Shaping a minibinder against a HepT-like protein

The target is a HepT-like domain-containing protein from a Poribacteria bacterium, and the chain used here may be just one domain of it. The site is a largely helical face with loops at its edges.

Target sequence: MNRKRLTQRINDELDKIDGILERIQRGLDNIDVLPVAAREFIENTIATDLADVYRGIENIFLRIAREVDRHVPTGSRWHKNLLAQMTEKRPERLPVISERTSTQLEELLDFRHKVNNIYGKELRYEKTIPHAKLIDSLFANVSKDLNTFTDSLEKREEDA

The binder has 68 residues and lays two helices across that face.

Starting binder: QDPEEDDEEEIAREIQFRARGMKRFVKALRRASNPEELIALLRYFIQFLESFFRALRRFRERERRRRQ

Co-folded model of the target and the binder:
Amino acid sequence: MNRKRLTQRINDELDKIDGILERIQRGLDNIDVLPVAAREFIENTIATDLADVYRGIENIFLRIAREVDRHVPTGSRWHKNLLAQMTEKRPERLPVISERTSTQLEELLDFRHKVNNIYGKELRYEKTIPHAKLIDSLFANVSKDLNTFTDSLEKREEDA
Amino acid sequence: QDPEEDDEEEIAREIQFRARGMKRFVKALRRASNPEELIALLRYFIQFLESFFRALRRFRERERRRRQ
């Protein structure tokens, strides 16, 4: 019962993230069409959309940590500890994501931290567009890993 | 620190970052030279506003939980 609700909540969040990816793609499409003065605004908007993608994925991981693992990391390093926790095999579940997916997500997390700390500066962070161009493939990896994970939980329920 | 407390500080920074985007939008709006550019820019501004309201909604939700 809890596993079916967990799967539905995960899928709902993935659908919201898909919407953000479409907005990022529209930003990439417009950056060459709109005047140079708009570039900073478009890059600012893409950067916040990328941060929102990570937050959506992180919300999924927090839900798994609470509902499956019954342990949520705390402290100043909790973002990275949560990500590392999702790569661990645990008594209740298989790894949520692969090491490859985790490495890609750590790079996006580092980007999000920089965006949130670019305080009082012009936002033309040279990494914004590269991250935006790779986000579809990263999210495909996340989605594949999460689908494999939710399938594994349903199999455990059937065997019980 | 737990994730919910860090979340509040990060949300506040995200709101400030988005608010600075408003200056960049106004600059771009003044430089638009034809209706097609203006329409595309305004459509993209709607996307910016959606992100902004999402951040504000997270902030309001966290404030409501703290008061309870």

Every structure and binding effect described here is computed rather than measured.

At the outset, the binder's N-terminus lies by target G75 and W78. Its first helix passes a charged region around target D52, R55 and R112, then reaches target F41. The second helix returns past target P35, F41 and R23. Each candidate is built on the running best, initially the starting binder, and compared with it.

If L41→F + F45→Y is applied to the binder, binding is predicted to go down. Both original side chains reach from the second helix to target F41. The larger pair may crowd it, but the model cannot place this candidate reliably, so that is only a guess.

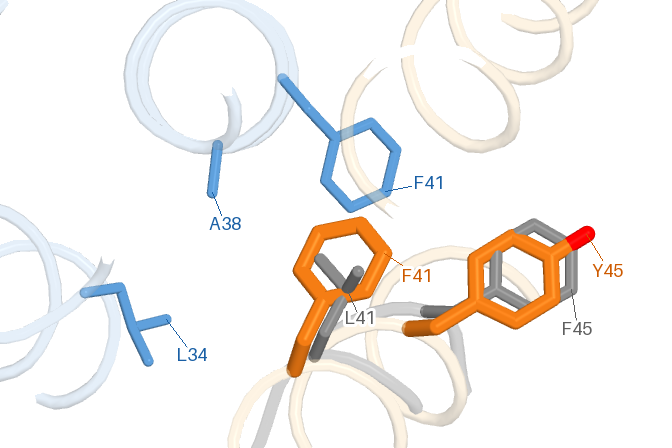
L41→F + F45→Y near target L34, A38 and F41, with old side chains in gray, new ones in orange and target residues in blue. Throughout, dashed lines are the polar contacts of just the one model drawn; the description keeps to bonds found in a majority of the models.

Once Q47→D is made, the modelled interaction is strengthened. The glutamine, midway along the second helix, hydrogen-bonds to target D49 and the backbone of target R23. Aspartate gives up those bonds, stays against R23 and forms a salt bridge with target R26. A negative charge plausibly suits this pair of arginines better than a neutral amide. This becomes the running best.

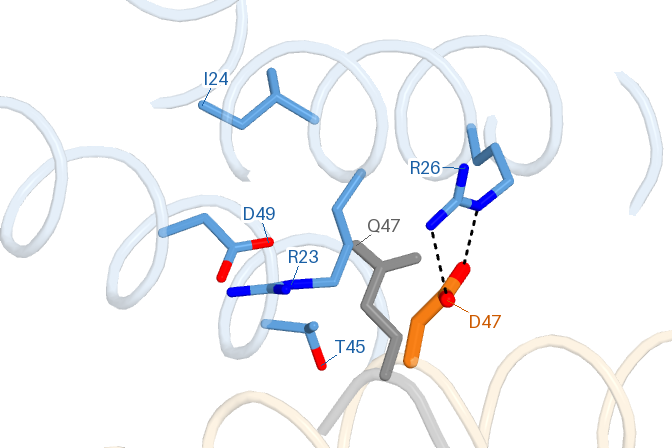
Q47→D with target R23, R26 and D49.

Once G21→V + R24→L is in the sequence, predicted affinity is higher. In the first helix, glycine only grazes target F41 and N44, whereas valine rests against both. Leucine keeps the arginine's contacts with target E40 and F41 and adds target N44 and L123. Together they probably bury more nonpolar surface around F41, and both are carried forward.

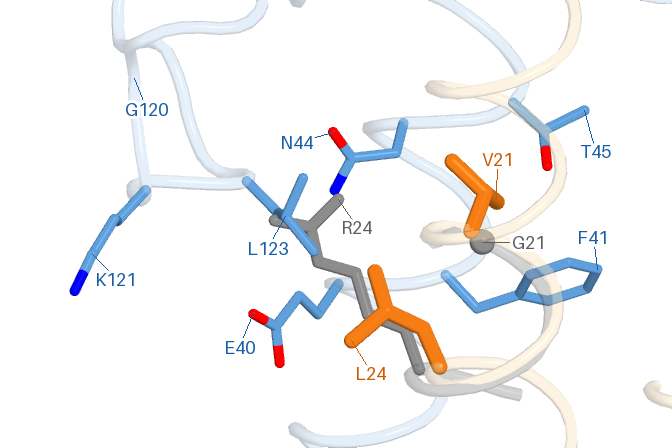
G21→V + R24→L beside target E40, F41, N44 and L123.

If A28→L + Y44→W is applied, computed binding falls sharply. Leucine extends the alanine's contact with target A38 to target A37 and F41. The tyrosine lies among target G27, F41, I42 and T45; tryptophan gains target R26 but loses T45. Binder L41 also parts from target F41, so the added bulk may disturb a close fit.

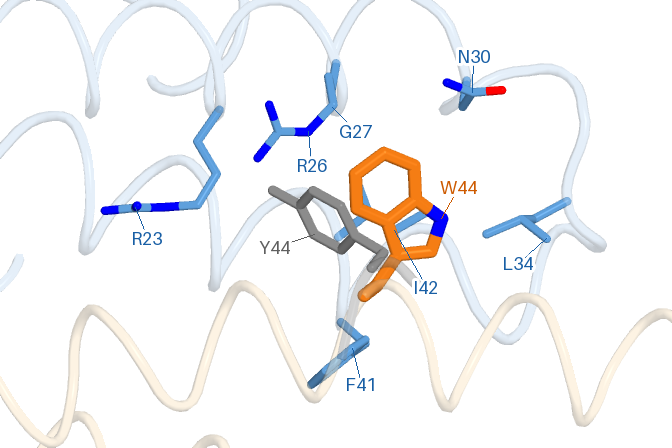
Y44→W among target R26, G27, F41 and I42.

Once E37→D + R58→E is made, the interaction is expected to be stronger. Early in the second helix, aspartate retains the glutamate's contact with target P35 and also meets target L34. Farther along, binder R58 pairs with target D52 but sits close to the like-charged target R55. Glutamate trades that arrangement for a salt bridge with R55. Relief of repulsion is an appealing explanation, though neither edit is tested alone. Both join the running best.

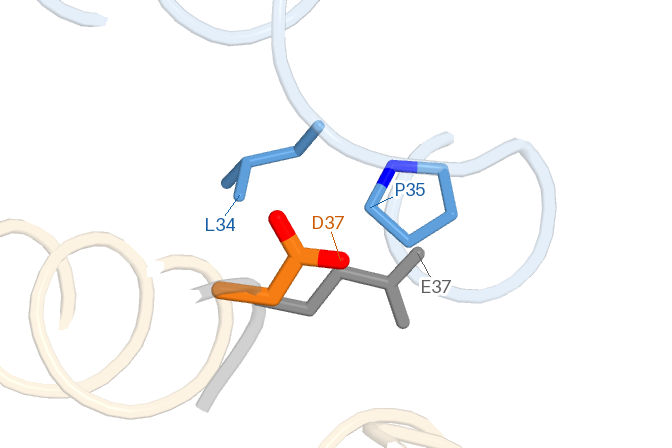
E37→D beside target L34 and P35.

Once F25→M + E58→S is in the sequence, predicted affinity is much lower. Methionine still touches target F41, but without the phenylalanine's ring. Serine loses the salt bridge to target R55 and finds no lasting partner. Binder I11 and L41 also lose their contacts, suggesting that both parts of the interface loosen.

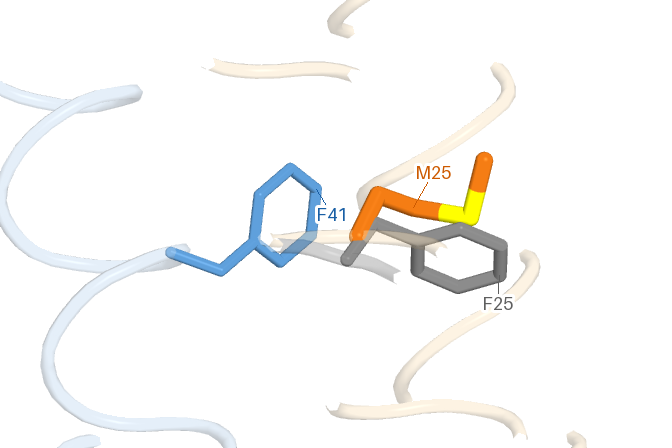
F25→M against target F41.

If Q1→M is applied, modelled binding stays about flat. The N-terminal glutamine lies against target G75 and makes a backbone-to-backbone hydrogen bond with it. Methionine merely brushes target T74 and G75, so that bond appears to contribute little. The running best keeps Q1.

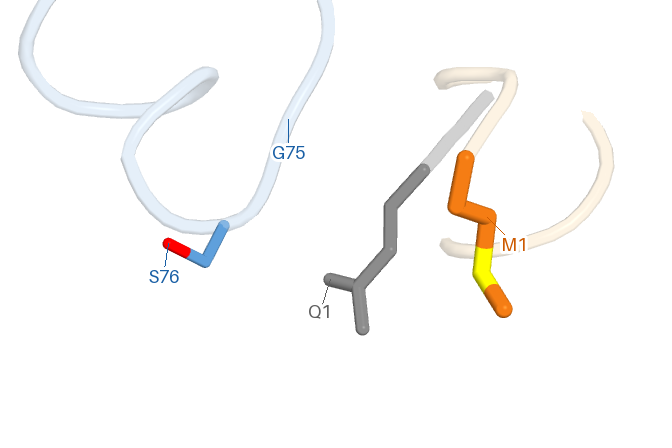
Q1→M near target G75 and S76.

Once D37→L is made, the predicted interaction is undermined. Aspartate touches target L34 and P35, while leucine touches only P35. Those neighbours are nonpolar, yet a nonpolar partner does not help. This spot may be exposed enough to prefer a short polar side chain.

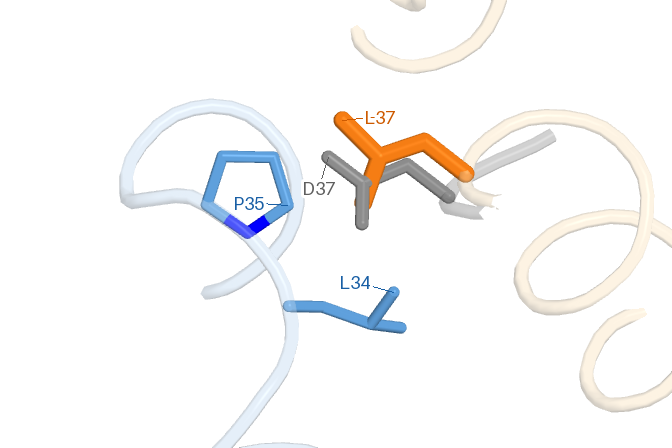
D37→L beside target L34 and P35.

Once Q1→Y is in the sequence, affinity is expected to be lower. Tyrosine lies against target T74 and G75 and hydrogen-bonds to the G75 backbone, in place of the glutamine's backbone pairing. Farther away, binder E14 loses its hydrogen bond to target N116. The local contacts do not explain the decline.

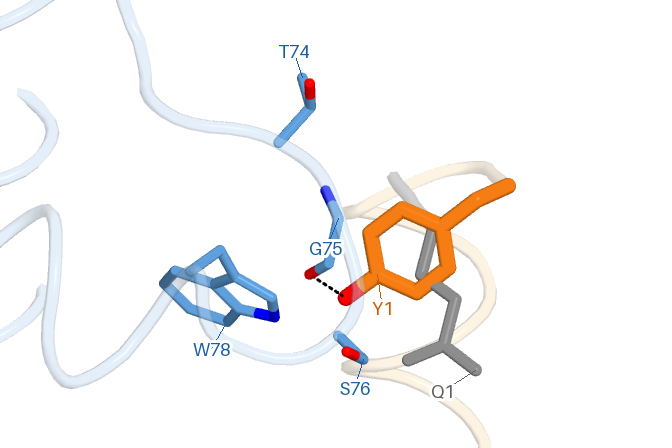
Q1→Y with target T74, G75 and S76.

If P3→N + D47→N is applied, binding is predicted to drop. Proline, at the start of the first helix, nestles against target V72, T74 and W78. Asparagine keeps only W78 of these and hydrogen-bonds to the backbone of target P73. At binder position 47, the salt bridge to target R26 becomes a neutral hydrogen bond and contact with target R23 disappears. Either exchange could be costly.

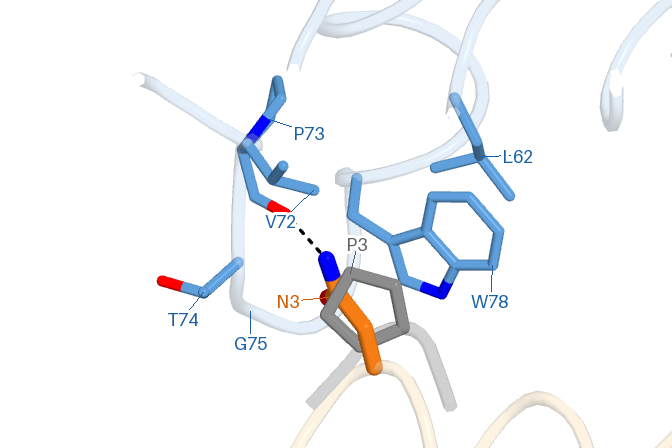
P3→N among target V72, P73, T74 and W78.

Once P3→F + K27→H is made, the computed interaction is weakened. Phenylalanine holds none of the proline's contacts, and the hydrogen bonds from binder Q1 to target G75 and binder D6 to target W78 vanish. Lysine only skims target E40, as histidine does target A37. The likelier problem is thus the N-terminal end, where compact proline may fit best.

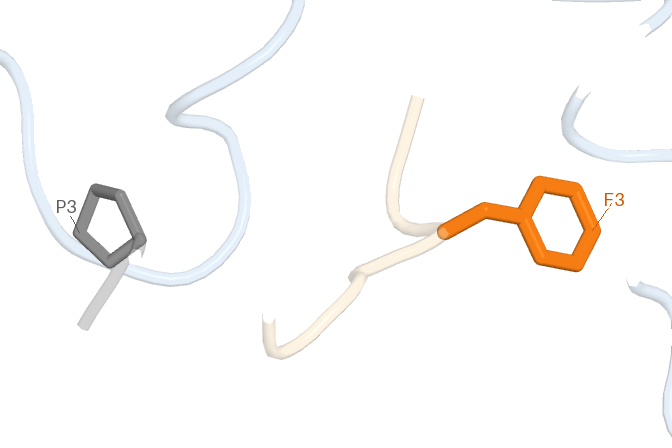
P3→F with the old binder laid onto the new pose, and no target residue close enough to draw.

Once Q1→R is in the sequence, predicted affinity is essentially unchanged. Arginine rests along target G75 and S76 without the glutamine's backbone hydrogen bond, which again looks dispensable. The running best stays as it is.

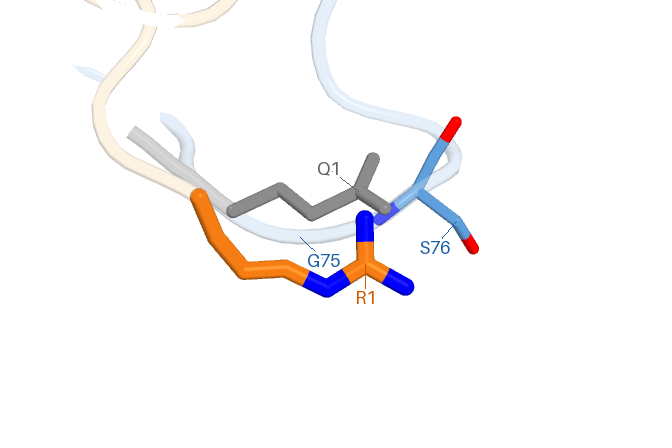
Q1→R next to target G75 and S76.

If L24→A + L41→M is applied, modelled binding goes down steeply. Alanine still reaches target E40 and F41 but no longer target N44. On the other helix, methionine touches target A38 instead of F41. Both edits thin the cover around target F41, which probably accounts for the loss.

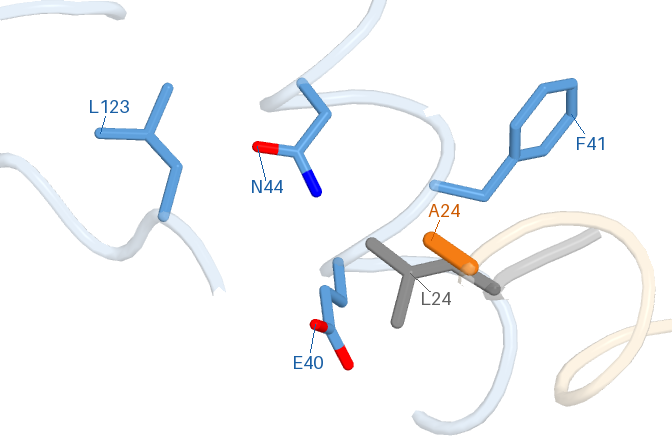
L24→A facing target E40, F41 and N44.

Once V21→M + A40→P is made, the interaction is predicted to weaken. Methionine keeps the valine's contacts with target F41 and N44 and adds target T45, while proline touches target L34 just as alanine does. However, binder F17 loses target V115 and binder E14 its bond to target N116. The longer side chain may shift the first helix, or proline may strain the second.

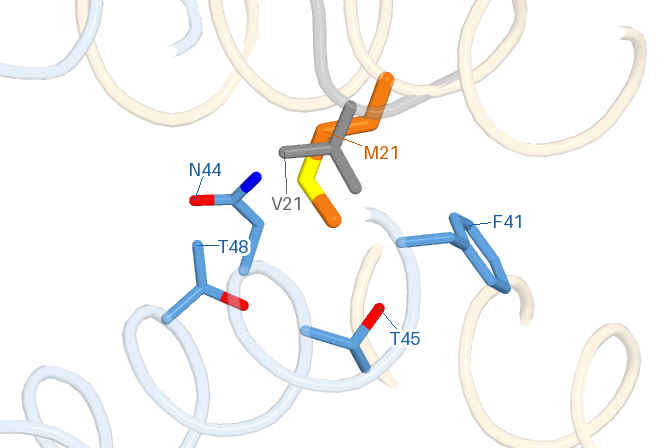
V21→M with target F41, N44 and T45.

Once E10→Q + Y44→F is in the sequence, computed affinity is lower. Glutamine preserves the hydrogen bond to target H79 and removes a repulsion from target E58, but reduces the salt bridge with target R112 to a hydrogen bond. Phenylalanine keeps the tyrosine's contacts with target G27, F41, I42 and T45. The lost charge is the more visible cost, although the missing hydroxyl may also matter.

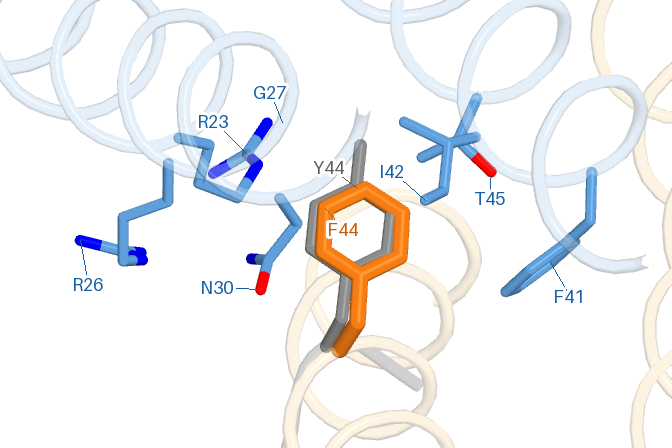
Y44→F among target G27, F41, I42 and T45.

If E10→R + F48→E is applied, binding is expected to fall a long way. Arginine gives up the bonds to target H79 and R112 and puts a positive charge beside target R55 and R112. Binder F48 lies against target F41 and T45; glutamate leaves F41 and pairs with target R23, but approaches the negative target D49. The new salt bridge apparently cannot offset the repulsions and the lost ring.

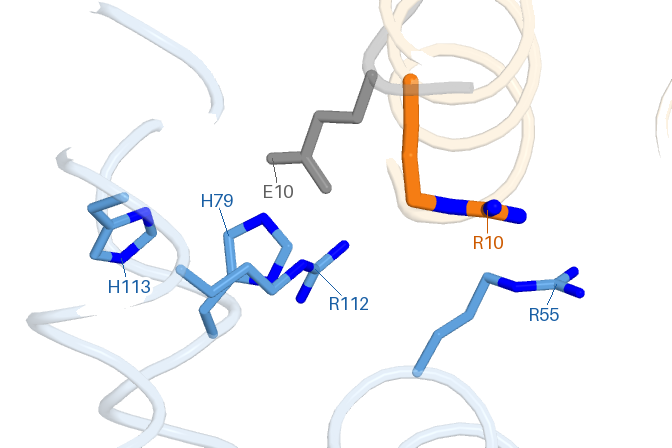
E10→R near target R55, H79 and R112.

Once D47→T is made, the modelled interaction is undermined. Threonine remains against target R23 but cannot form the salt bridge to target R26. Little else changes, which supports the inference that charge is what makes aspartate useful here.

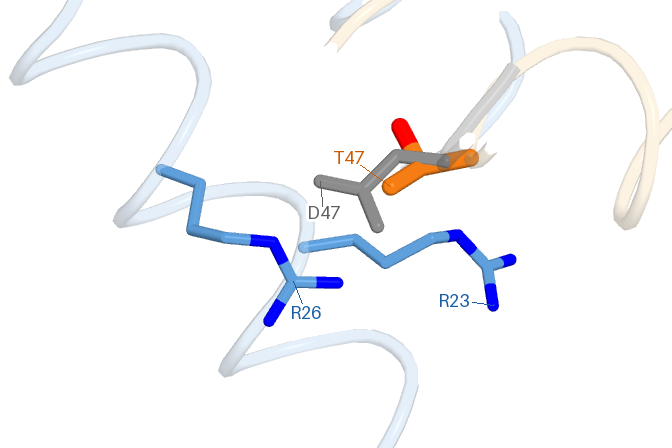
D47→T beside target R23 and R26.

Once D7→L + E36→D is in the sequence, predicted affinity is higher. Binder D7 pairs with target R112 but sits near the like-charged target E58. Leucine drops both interactions and settles against target W78. Neither acid at binder position 36 holds a target contact. That points to the leucine, though no candidate separates the two edits. Both are carried forward.

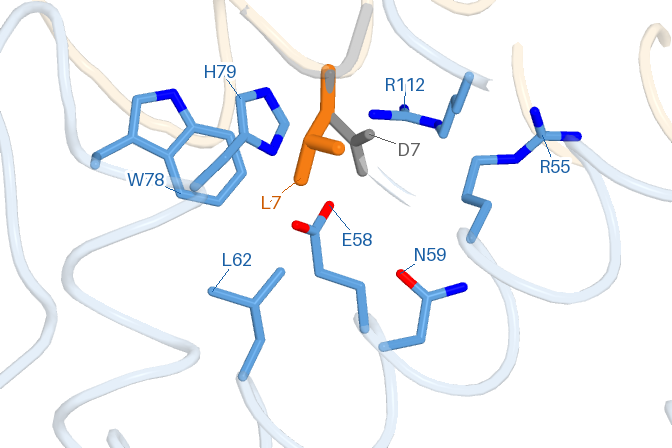
D7→L near target E58, W78 and R112.

If D37→F + Y44→W is applied, computed binding drops heavily. Phenylalanine adds target L34 to the aspartate's present contact with target P35. Tryptophan shifts toward target R23 and R26, abandoning the tyrosine's contacts with target N30, F41 and T45. Both candidates carrying this tryptophan fare much worse, suggesting a poor fit, though each includes another edit.

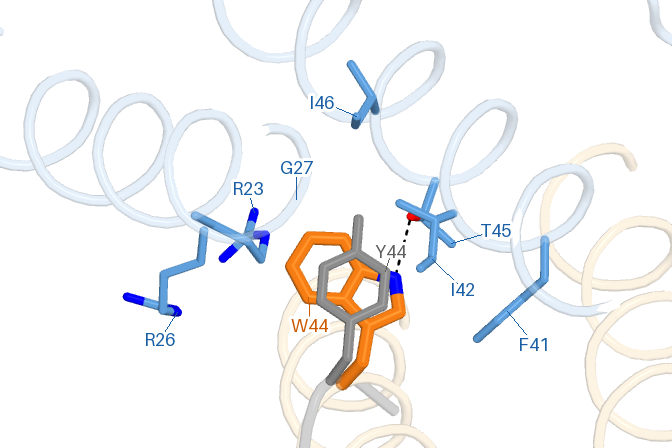
Y44→W among target R23, R26, G27, F41 and T45.

The best design overall carries D7→L + G21→V + R24→L + E36→D + E37→D + Q47→D + R58→E. It is predicted to bind far better than the starting binder, and its interface is modelled with confidence.

Final binder: QDPEEDLEEEIAREIQFRARVMKLFVKALRRASNPDDLIALLRYFIDFLESFFRALREFRERERRRRQ

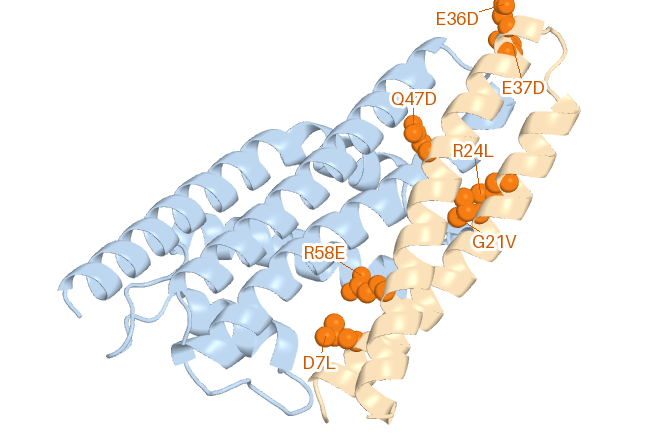
The final complex, with the target in pale blue, the binder in pale orange and side chains that differ from the start as orange spheres.

The predictions favor a close nonpolar fit around target F41, supplied by binder V21, L24, F25, L41, Y44 and F48, with binder F17 continuing the surface toward target T48 and V115. Around target W78, they favor proline at binder position 3 and leucine at 7. They also favor acids facing the target's arginines: binder D47 for R26, E58 for R55 and E10 for R112. Binder position 37 does best with a short acid, and position 1 offers no gain among the residues tried.

The evidence is cleanest at binder positions 47 and 37, since most other preferences rest on paired edits. On these predictions, avoid neutralizing or reversing the acids that face arginines, stripping the cover from target F41, putting tryptophan at binder position 44 or proline at 40, and placing large hydrophobic side chains at 3 or 37.